Researcher: The target is a bacterial peptidyl-prolyl cis-trans isomerase: MPIDVPVSENTRVFLNFSLALEDGSEVDSNFNGPAVDFVVGDGSLLPGFERRLFGMSAGEEASFEVPPEDAFGQPNVNNVQKIKRAEFEDEIELTEGMMFSFADAAGGELPGVVTAFNDTDVEVDFNHPLAGRTITFKVRIDTVEPAEYH

The starting minibinder is: EIYVQPGLSDEQLKRLVRRYFRGGYYPFLGRVEVEVERDEEGDLWVYVTKYYRVRGRERVAWERVYRIEVPR

In silico complex, binder last:
């Protein structure tokens, strides 16, 4: 029997995967399509996801719960800002989830999402949308081979 | 649907939405492209296209379409 090549540094991995949130909603999946490939270390996956694959072999399936610190990080309270309602036009009917444009340090567009408001203040969240979320990462390894060298 | 502040120009709105989707939703296994278009009725639409690599070449995995809601 040929020796299995497990997922490790300098391997090319062919897999199907899905990412889902705690409530079961799907973020991404290729289970209905052909396996995709990448070389371990090439930046295709965040490190917290990639290292969970280490040691897996062709034909294996797994499901991982990836906590925020290994996924998209914890929300930073400093990225939730209280902005005076007066800075928003009076006629705008605010709603939770509304996205506003703010200037970033480079003068570009920085999206912020309204999370709460009253007559005097509006709370705006600038965190990554998936910050604080645990991700269910399911995989099926199709093939693992040594990476090509050039 | 995506809720966005009123009063942005089409270009400001496109930049904002592109920034949000590139920064927020789809950072894994491949690339995400965001296009924003205005239709004949004046409504704005967001097209998010996910690409995967298969043997080093990108291919379209899926496309999702959202309508932009601007509260009155």

Modeller: Every structure here, and every gain, loss or lack of change in binding, is computed rather than measured.

Researcher: Does the binder bind the target better with Tyr3Leu and Leu29Phe?

Modeller: Yes, it is predicted to bind better, and this becomes the baseline. Leu3 keeps the tyrosine's contacts with target Thr95, Met98 and Met99. In another binder loop, Phe29 loses a backbone hydrogen bond to target Ser44 but reaches beyond Phe17, Phe38 and Leu45 to Leu15 and Val36. The ring may fill this hydrophobic patch better, though neither edit is isolated.

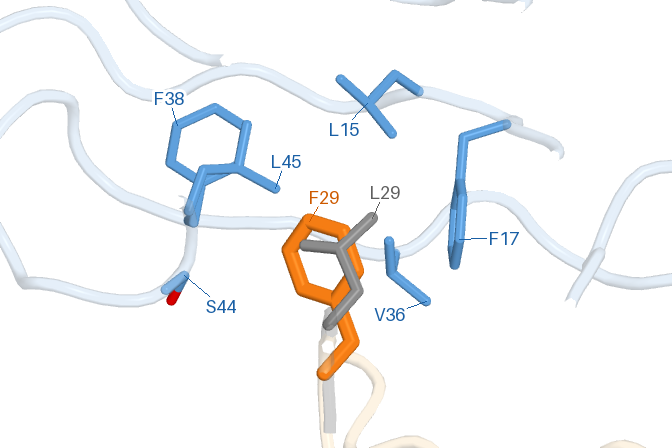
Leu29Phe, with the old side chain gray, the new one orange, and target residues including Phe17, Val36 and Phe38 blue. Here and below, any dashes link polar atoms that lie close in one sampled model; the discussion ignores those that don't recur across predictions.

Researcher: Give me a call on Pro27His, Phe28Leu and Val54Ser: keep, cut, or indifferent?

Modeller: Indifferent; predicted binding is flat, so the baseline stays. His27 loses the proline's packing against target Phe72. Leu28 picks up that ring and keeps target Leu19, but leaves Phe17, Leu45 and Phe49. On the binder's second strand, Ser54 hydrogen-bonds to the backbone of target Ala35. Gains and losses may cancel.

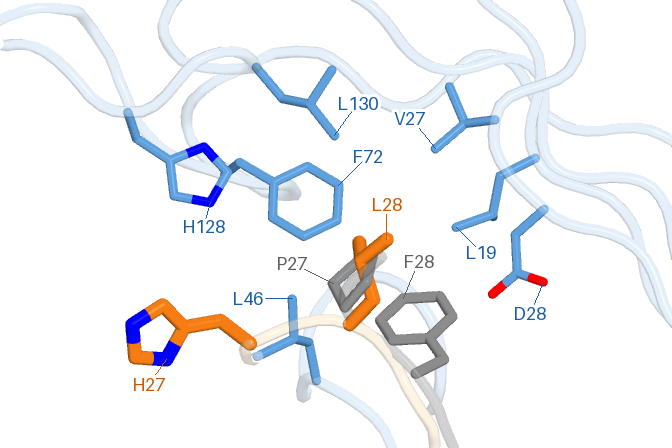
Phe28Leu and Pro27His, with target Leu19, Phe72 and His128.

Researcher: Would you keep or drop a variant with only Pro27His and Val54Ser?

Modeller: Drop it; predicted binding suffers. Ser54 makes the same bond, but His27 merely grazes target Ser44, and binder Tyr25 leaves target Pro129. Only Phe28Leu separates this from the previous round, so leucine helps in this setting, perhaps by covering target Phe72.

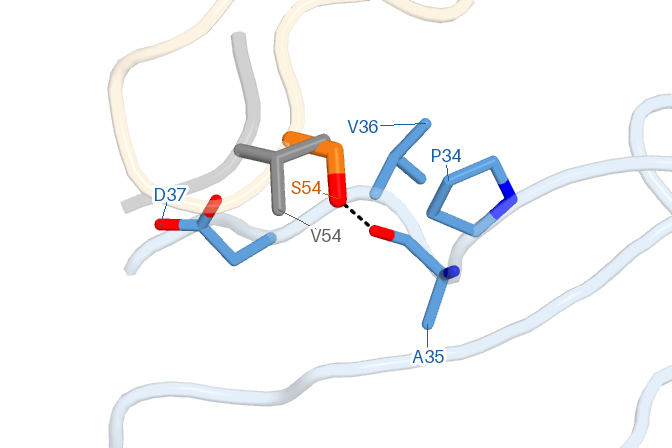
Val54Ser, with target Pro34 through Asp37.

Researcher: Is binding preserved, improved, or reduced following Gly23Met, Gly24Met and Pro27His?

Modeller: Improved in the prediction, and all three join the baseline. The glycines in the binder's helix have no side chains to offer, whereas Met23 lies against target Pro111 and Pro129, and Met24 against Pro129 and Leu130. His27 here retains the contact with target Phe72. The added nonpolar packing is a plausible cause.

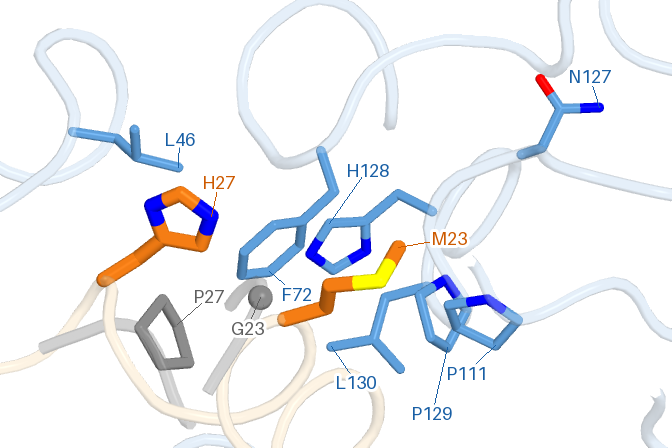
Pro27His and Gly23Met, with target Phe72, Pro111 and Pro129.

Researcher: Do Gln5Trp and Met23Trp confer improved recognition of the target?

Modeller: No, modelled recognition worsens sharply. In the binder's opening loop, Gln5 hydrogen-bonds to the backbones of target Met99 and Ser101 and rests against Phe100; Trp5 holds no lasting contact. Trp23 still meets target His128 and Pro129, but binder Arg19 loses its salt bridge to target Asp104. The bulky rings may unsettle this side of the interface.

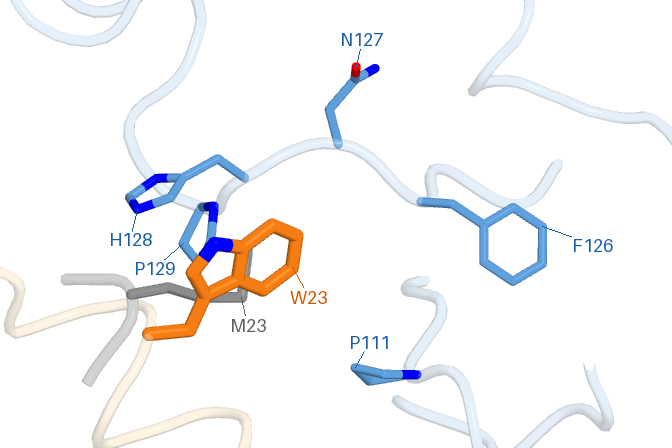
Met23Trp, with target Asn127, His128 and Pro129.

Researcher: Do Gln5Ile, Phe29Gly and Tyr52Val weaken or strengthen the binder's grip?

Modeller: They greatly weaken the predicted grip. No reliable bound arrangement emerges, so the new contacts are unknown. The edits remove Gln5's amide, Phe29's ring, and a strand tyrosine that touches target Phe17, Asn30 and Val36 and hydrogen-bonds to Asp28. Their separate costs cannot be told apart.

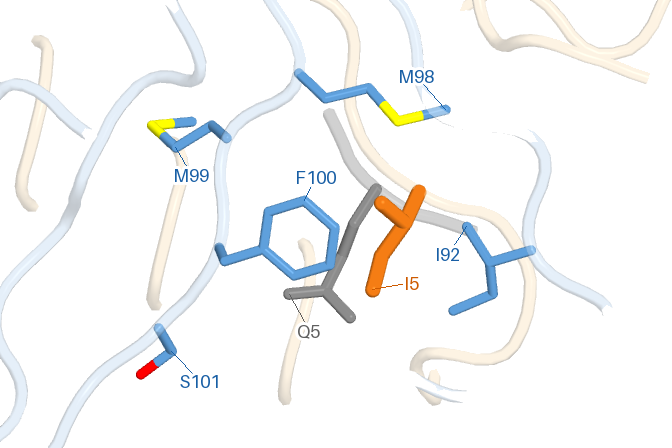
Gln5Ile, with target Met99, Phe100 and Ser101.

Researcher: Does the binder bind better with Arg15Val, Phe28Ile and Phe29Asn?

Modeller: No, predicted binding is about the same, and the baseline stands. Val15 gives up a salt bridge to target Glu109, and Ile28 retains only target Phe17 and Leu45. Asn29 trades hydrophobic packing for hydrogen bonds to the backbones of target Asp37 and Ser44. These, with new contacts from binder His27 to target Leu19 and Asp28, may compensate.

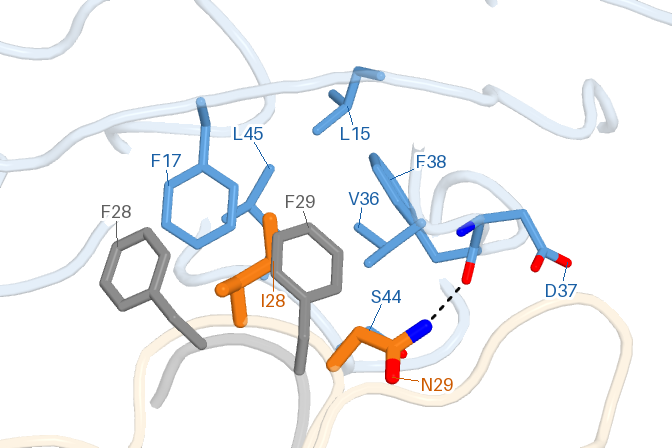
Phe28Ile and Phe29Asn, with target Phe17, Asp37, Ser44 and Leu45.

Researcher: Your call on Val17Leu and Val54Ser: keep, cut, or indifferent?

Modeller: Keep; computed binding improves, and both enter the baseline. From the helix, the longer Leu17 reaches target Met99, where valine makes no stable contact. Ser54 turns a glancing touch into packing against target Pro34 and a hydrogen bond to Ala35's backbone. Earlier variants with this serine show no gain, so it cannot take the credit alone.

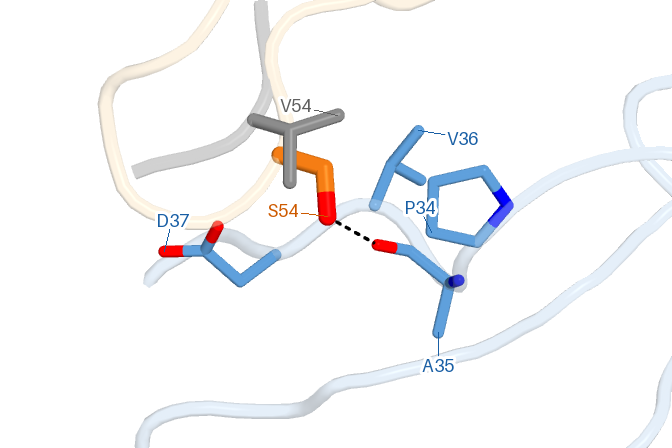
Val54Ser, with target Pro34 and Ala35.

Researcher: Would you keep or drop the Val4Ile, Arg15His and Tyr25Met variant?

Modeller: Drop it; predicted binding suffers badly. His15 still touches target Glu109 but forms no salt bridge, Met25 only brushes target Val27, and binder position 4 stays peripheral. Since the Arg15Val variant tolerates losing that bridge, these contacts don't fully explain so large a fall.

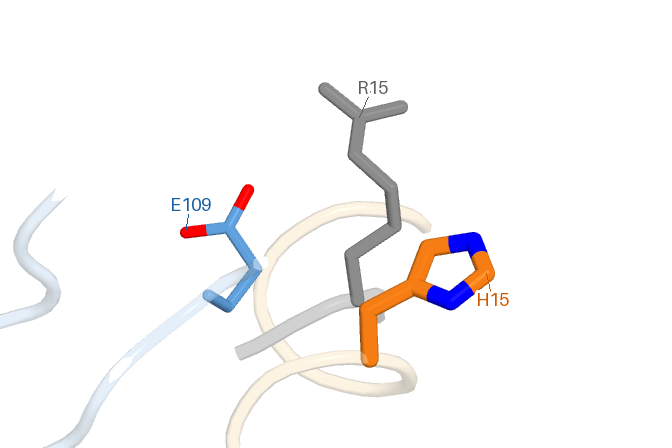
Arg15His, with target Glu109.

Researcher: Is binding preserved, improved, or reduced following Tyr26Lys, Phe28Leu and Arg53Trp?

Modeller: Improved, by prediction, making this the baseline. Leu28 gives up target Phe17, Leu45 and Phe49, keeps Leu19, and gains Phe72 and a backbone hydrogen bond with Ser44. Lys26 and Trp53 hardly meet the target, but binder Met24 and Tyr25 gain hydrogen bonds to target His128 and Val27. The smaller leucine may let the loop settle better, consistent with its earlier benefit.

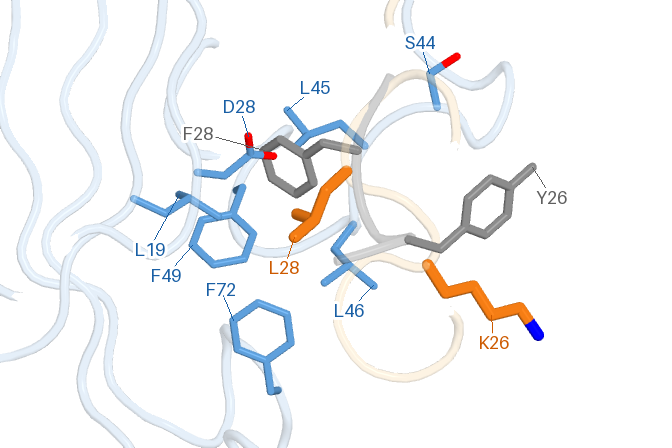
Phe28Leu and Tyr26Lys, with target Leu19, Ser44, Leu46 and Phe72.

Researcher: Do Leu3Tyr, Met24Arg and Phe29Gln improve recognition?

Modeller: No, predicted recognition worsens. Tyr3 loses target Thr95, while Arg24 keeps target Pro129 but loses Leu130 and His128. Gln29 bonds to the backbone of target Asp37 but abandons the hydrophobic patch. The Phe29Asn variant tolerates a similar trade, so placing a charge at position 24 against a nonpolar surface may contribute.

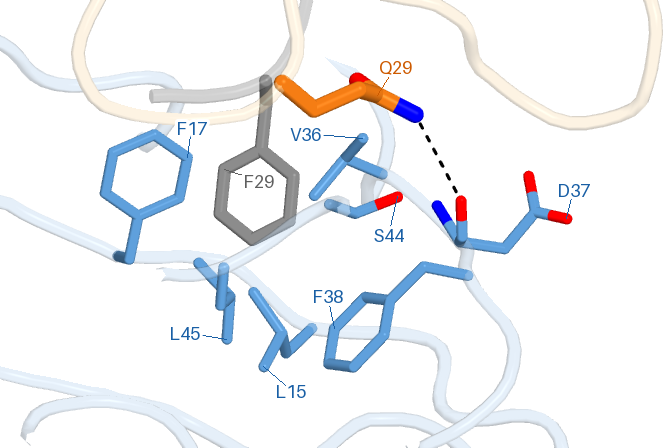
Phe29Gln, with target Phe17, Asp37, Phe38 and Ser44.

Researcher: Do Leu3Tyr, Leu28Phe and Phe29Leu weaken or strengthen the grip?

Modeller: These reversions weaken the modelled grip. Leu29 touches the same target residues as phenylalanine. Tyr3 again loses target Thr95, and Phe28 regains target Phe17, Leu45 and Phe49 at the expense of Phe72 and the Ser44 bond. Touching more hydrophobic residues evidently need not mean a better fit.

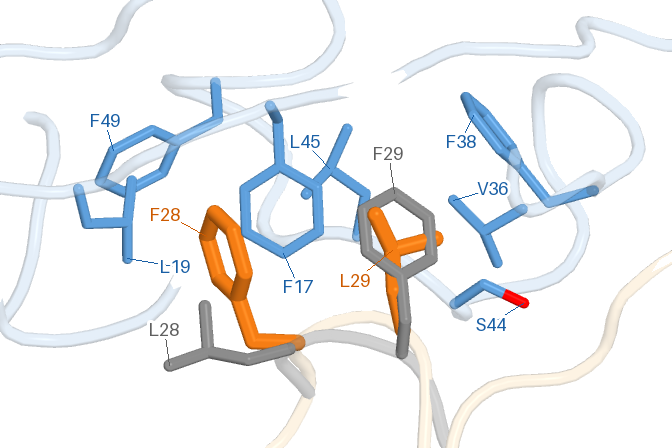
Phe29Leu and Leu28Phe, with target Phe17, Leu19, Leu45 and Phe49.

Researcher: Does the binder bind better with Leu16Pro, Arg19Ser and Tyr25His?

Modeller: No, it is predicted to bind far worse. Pro16 loses target Glu109 and Pro111 and, lacking a backbone amide hydrogen, may distort the helix. Short, neutral Ser19 loses arginine's salt bridge to target Asp104 and its bond to Glu109's backbone. His25 loses tyrosine's hold on target Val27 and Asp28.

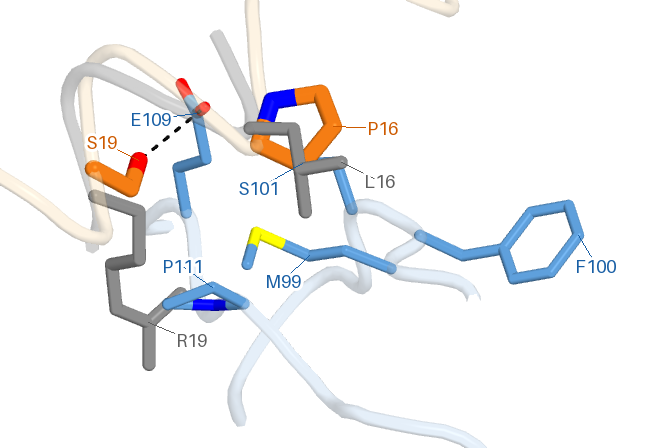
Leu16Pro and Arg19Ser, with the old binder laid onto the new pose beside target Met99, Glu109 and Pro111.

Researcher: Give me a call on Gln5Ile and Arg64Glu: keep, cut, or indifferent?

Modeller: Cut; computed binding worsens greatly. Ile5 still touches target Phe100 but loses the hydrogen bonds to Met99 and Ser101. On the binder's third strand, Arg64 pairs with target Glu26 and bonds to Val27's backbone. Glu64 does neither, and this acidic stretch may repel it.

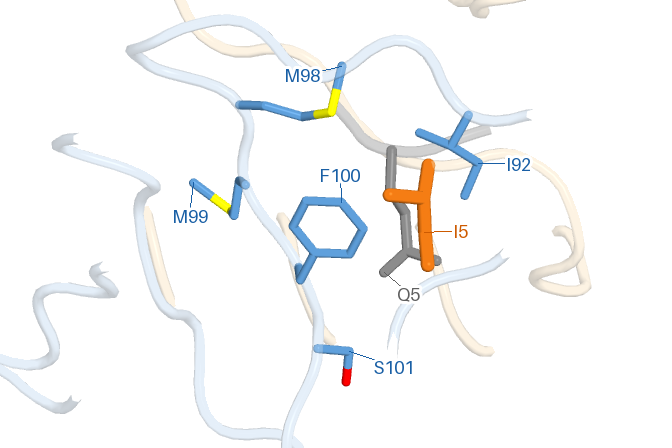
Gln5Ile, with target Met99, Phe100 and Ser101.

Researcher: Would you keep or drop the Ile2Met, Leu16Pro and Arg59Tyr variant?

Modeller: Drop it; predicted binding falls steeply. Met2 gains packing against target Met99, and Tyr59 adds target Gly33 and a bond to Pro34's backbone. However, Pro16 loses target Met99, Phe100 and Glu109, and binder Arg19 loses its bridge to target Asp104. Proline in the helix is again the likely culprit.

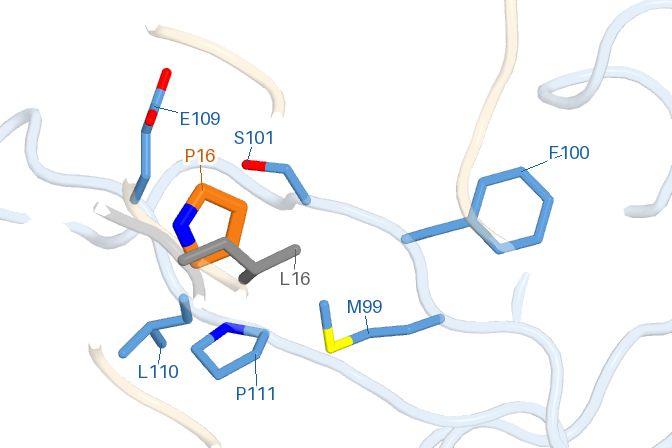
Leu16Pro, with target Met99, Phe100, Ser101 and Pro111.

Researcher: Is binding preserved, improved, or reduced following Leu3Arg and Leu28Phe?

Modeller: Reduced, in the model. Arg3 adds hydrogen bonds to target Thr95 and Glu96. Phe28 reaches as far as target Phe137, yet again surrenders Phe72 and the Ser44 bond, while binder Met24 and Tyr25 lose their hydrogen bonds to the target. The larger ring may displace its neighbours.

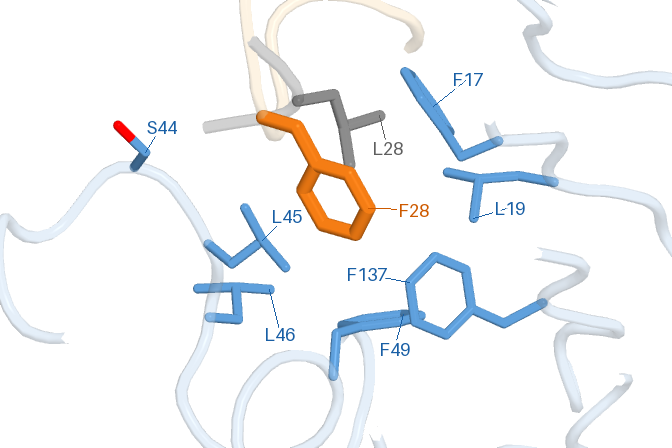
Leu28Phe, with target Phe17, Leu19, Phe49 and Phe137.

Researcher: Do Arg59Leu, Arg64Ile and Pro71Leu confer improved recognition?

Modeller: No, predicted recognition is much worse. Leu59 and Leu71 preserve the contacts with target Pro34 and Met98, respectively, but nonpolar Ile64 lets go of target Glu26 and Val27. This suggests that losing Arg64 is costly even without charge reversal, though it is not edited alone.

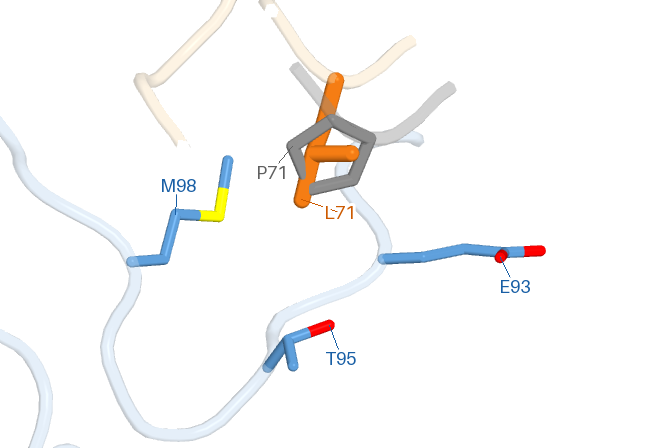
Pro71Leu, with target Glu93, Thr95 and Met98.

Researcher: Do Gln5Ile, His27Pro and Tyr52Phe weaken or strengthen the grip?

Modeller: They severely weaken the expected grip. Ile5 gains target Ile92 but loses the bond to Ser101. Pro27 touches target Phe72 in place of histidine's hydrogen bonds to Gly43 and Leu46. Phe52, lacking the hydroxyl, gains packing but loses the bond to target Pro34. Extra packing apparently fails to replace these bonds to the target's backbone.

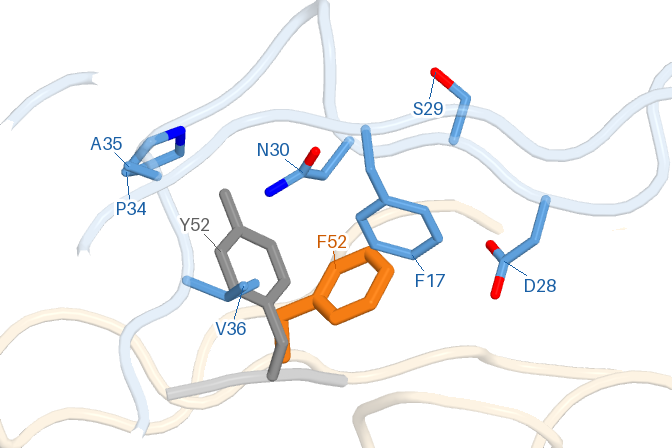
Tyr52Phe, with target Phe17, Asn30, Pro34 and Val36.

Researcher: Which design is best overall?

Modeller: The baseline from round ten, predicted to bind far better than the start, with a confidently modelled interface. It carries Tyr3Leu, Val17Leu, Gly23Met, Gly24Met, Tyr26Lys, Pro27His, Phe28Leu, Leu29Phe, Arg53Trp and Val54Ser.

Its sequence is: EILVQPGLSDEQLKRLLRRYFRMMYKHLFGRVEVEVERDEEGDLWVYVTKYYWSRGRERVAWERVYRIEVPR

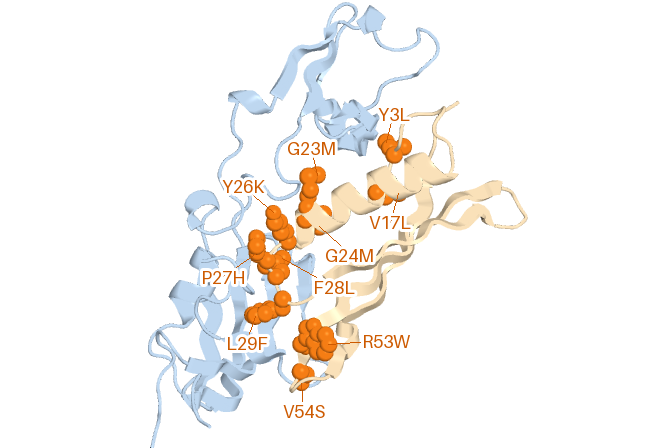
The whole final complex, with the target pale blue, the binder pale orange, and side chains that differ from the start as orange spheres.

Researcher: What does this target want from a binder?

Modeller: The predictions favor well-fitted nonpolar side chains supported by polar anchors, though grouped edits leave most individual roles inferred. In the binder's central loop, they favor leucine at 28 against target Leu19 and Phe72, and phenylalanine at 29 against target Phe17, Val36, Phe38 and Leu45, although one variant tolerates asparagine there. Along the helix, they favor leucines at 16 and 17 against target Met99, and methionines at 23 and 24 near target His128 and Pro129.

The favored polar anchors are binder Gln5, Tyr25, His27 and Tyr52, which hydrogen-bond to the target's backbone, and Arg19 and Arg64, which pair with target Asp104 and Glu26. The predictions argue against proline at binder position 16, hydrophobic replacements for Gln5, removing the positive charge at 64, and returning to phenylalanine at 28 simply because it touches more of the target.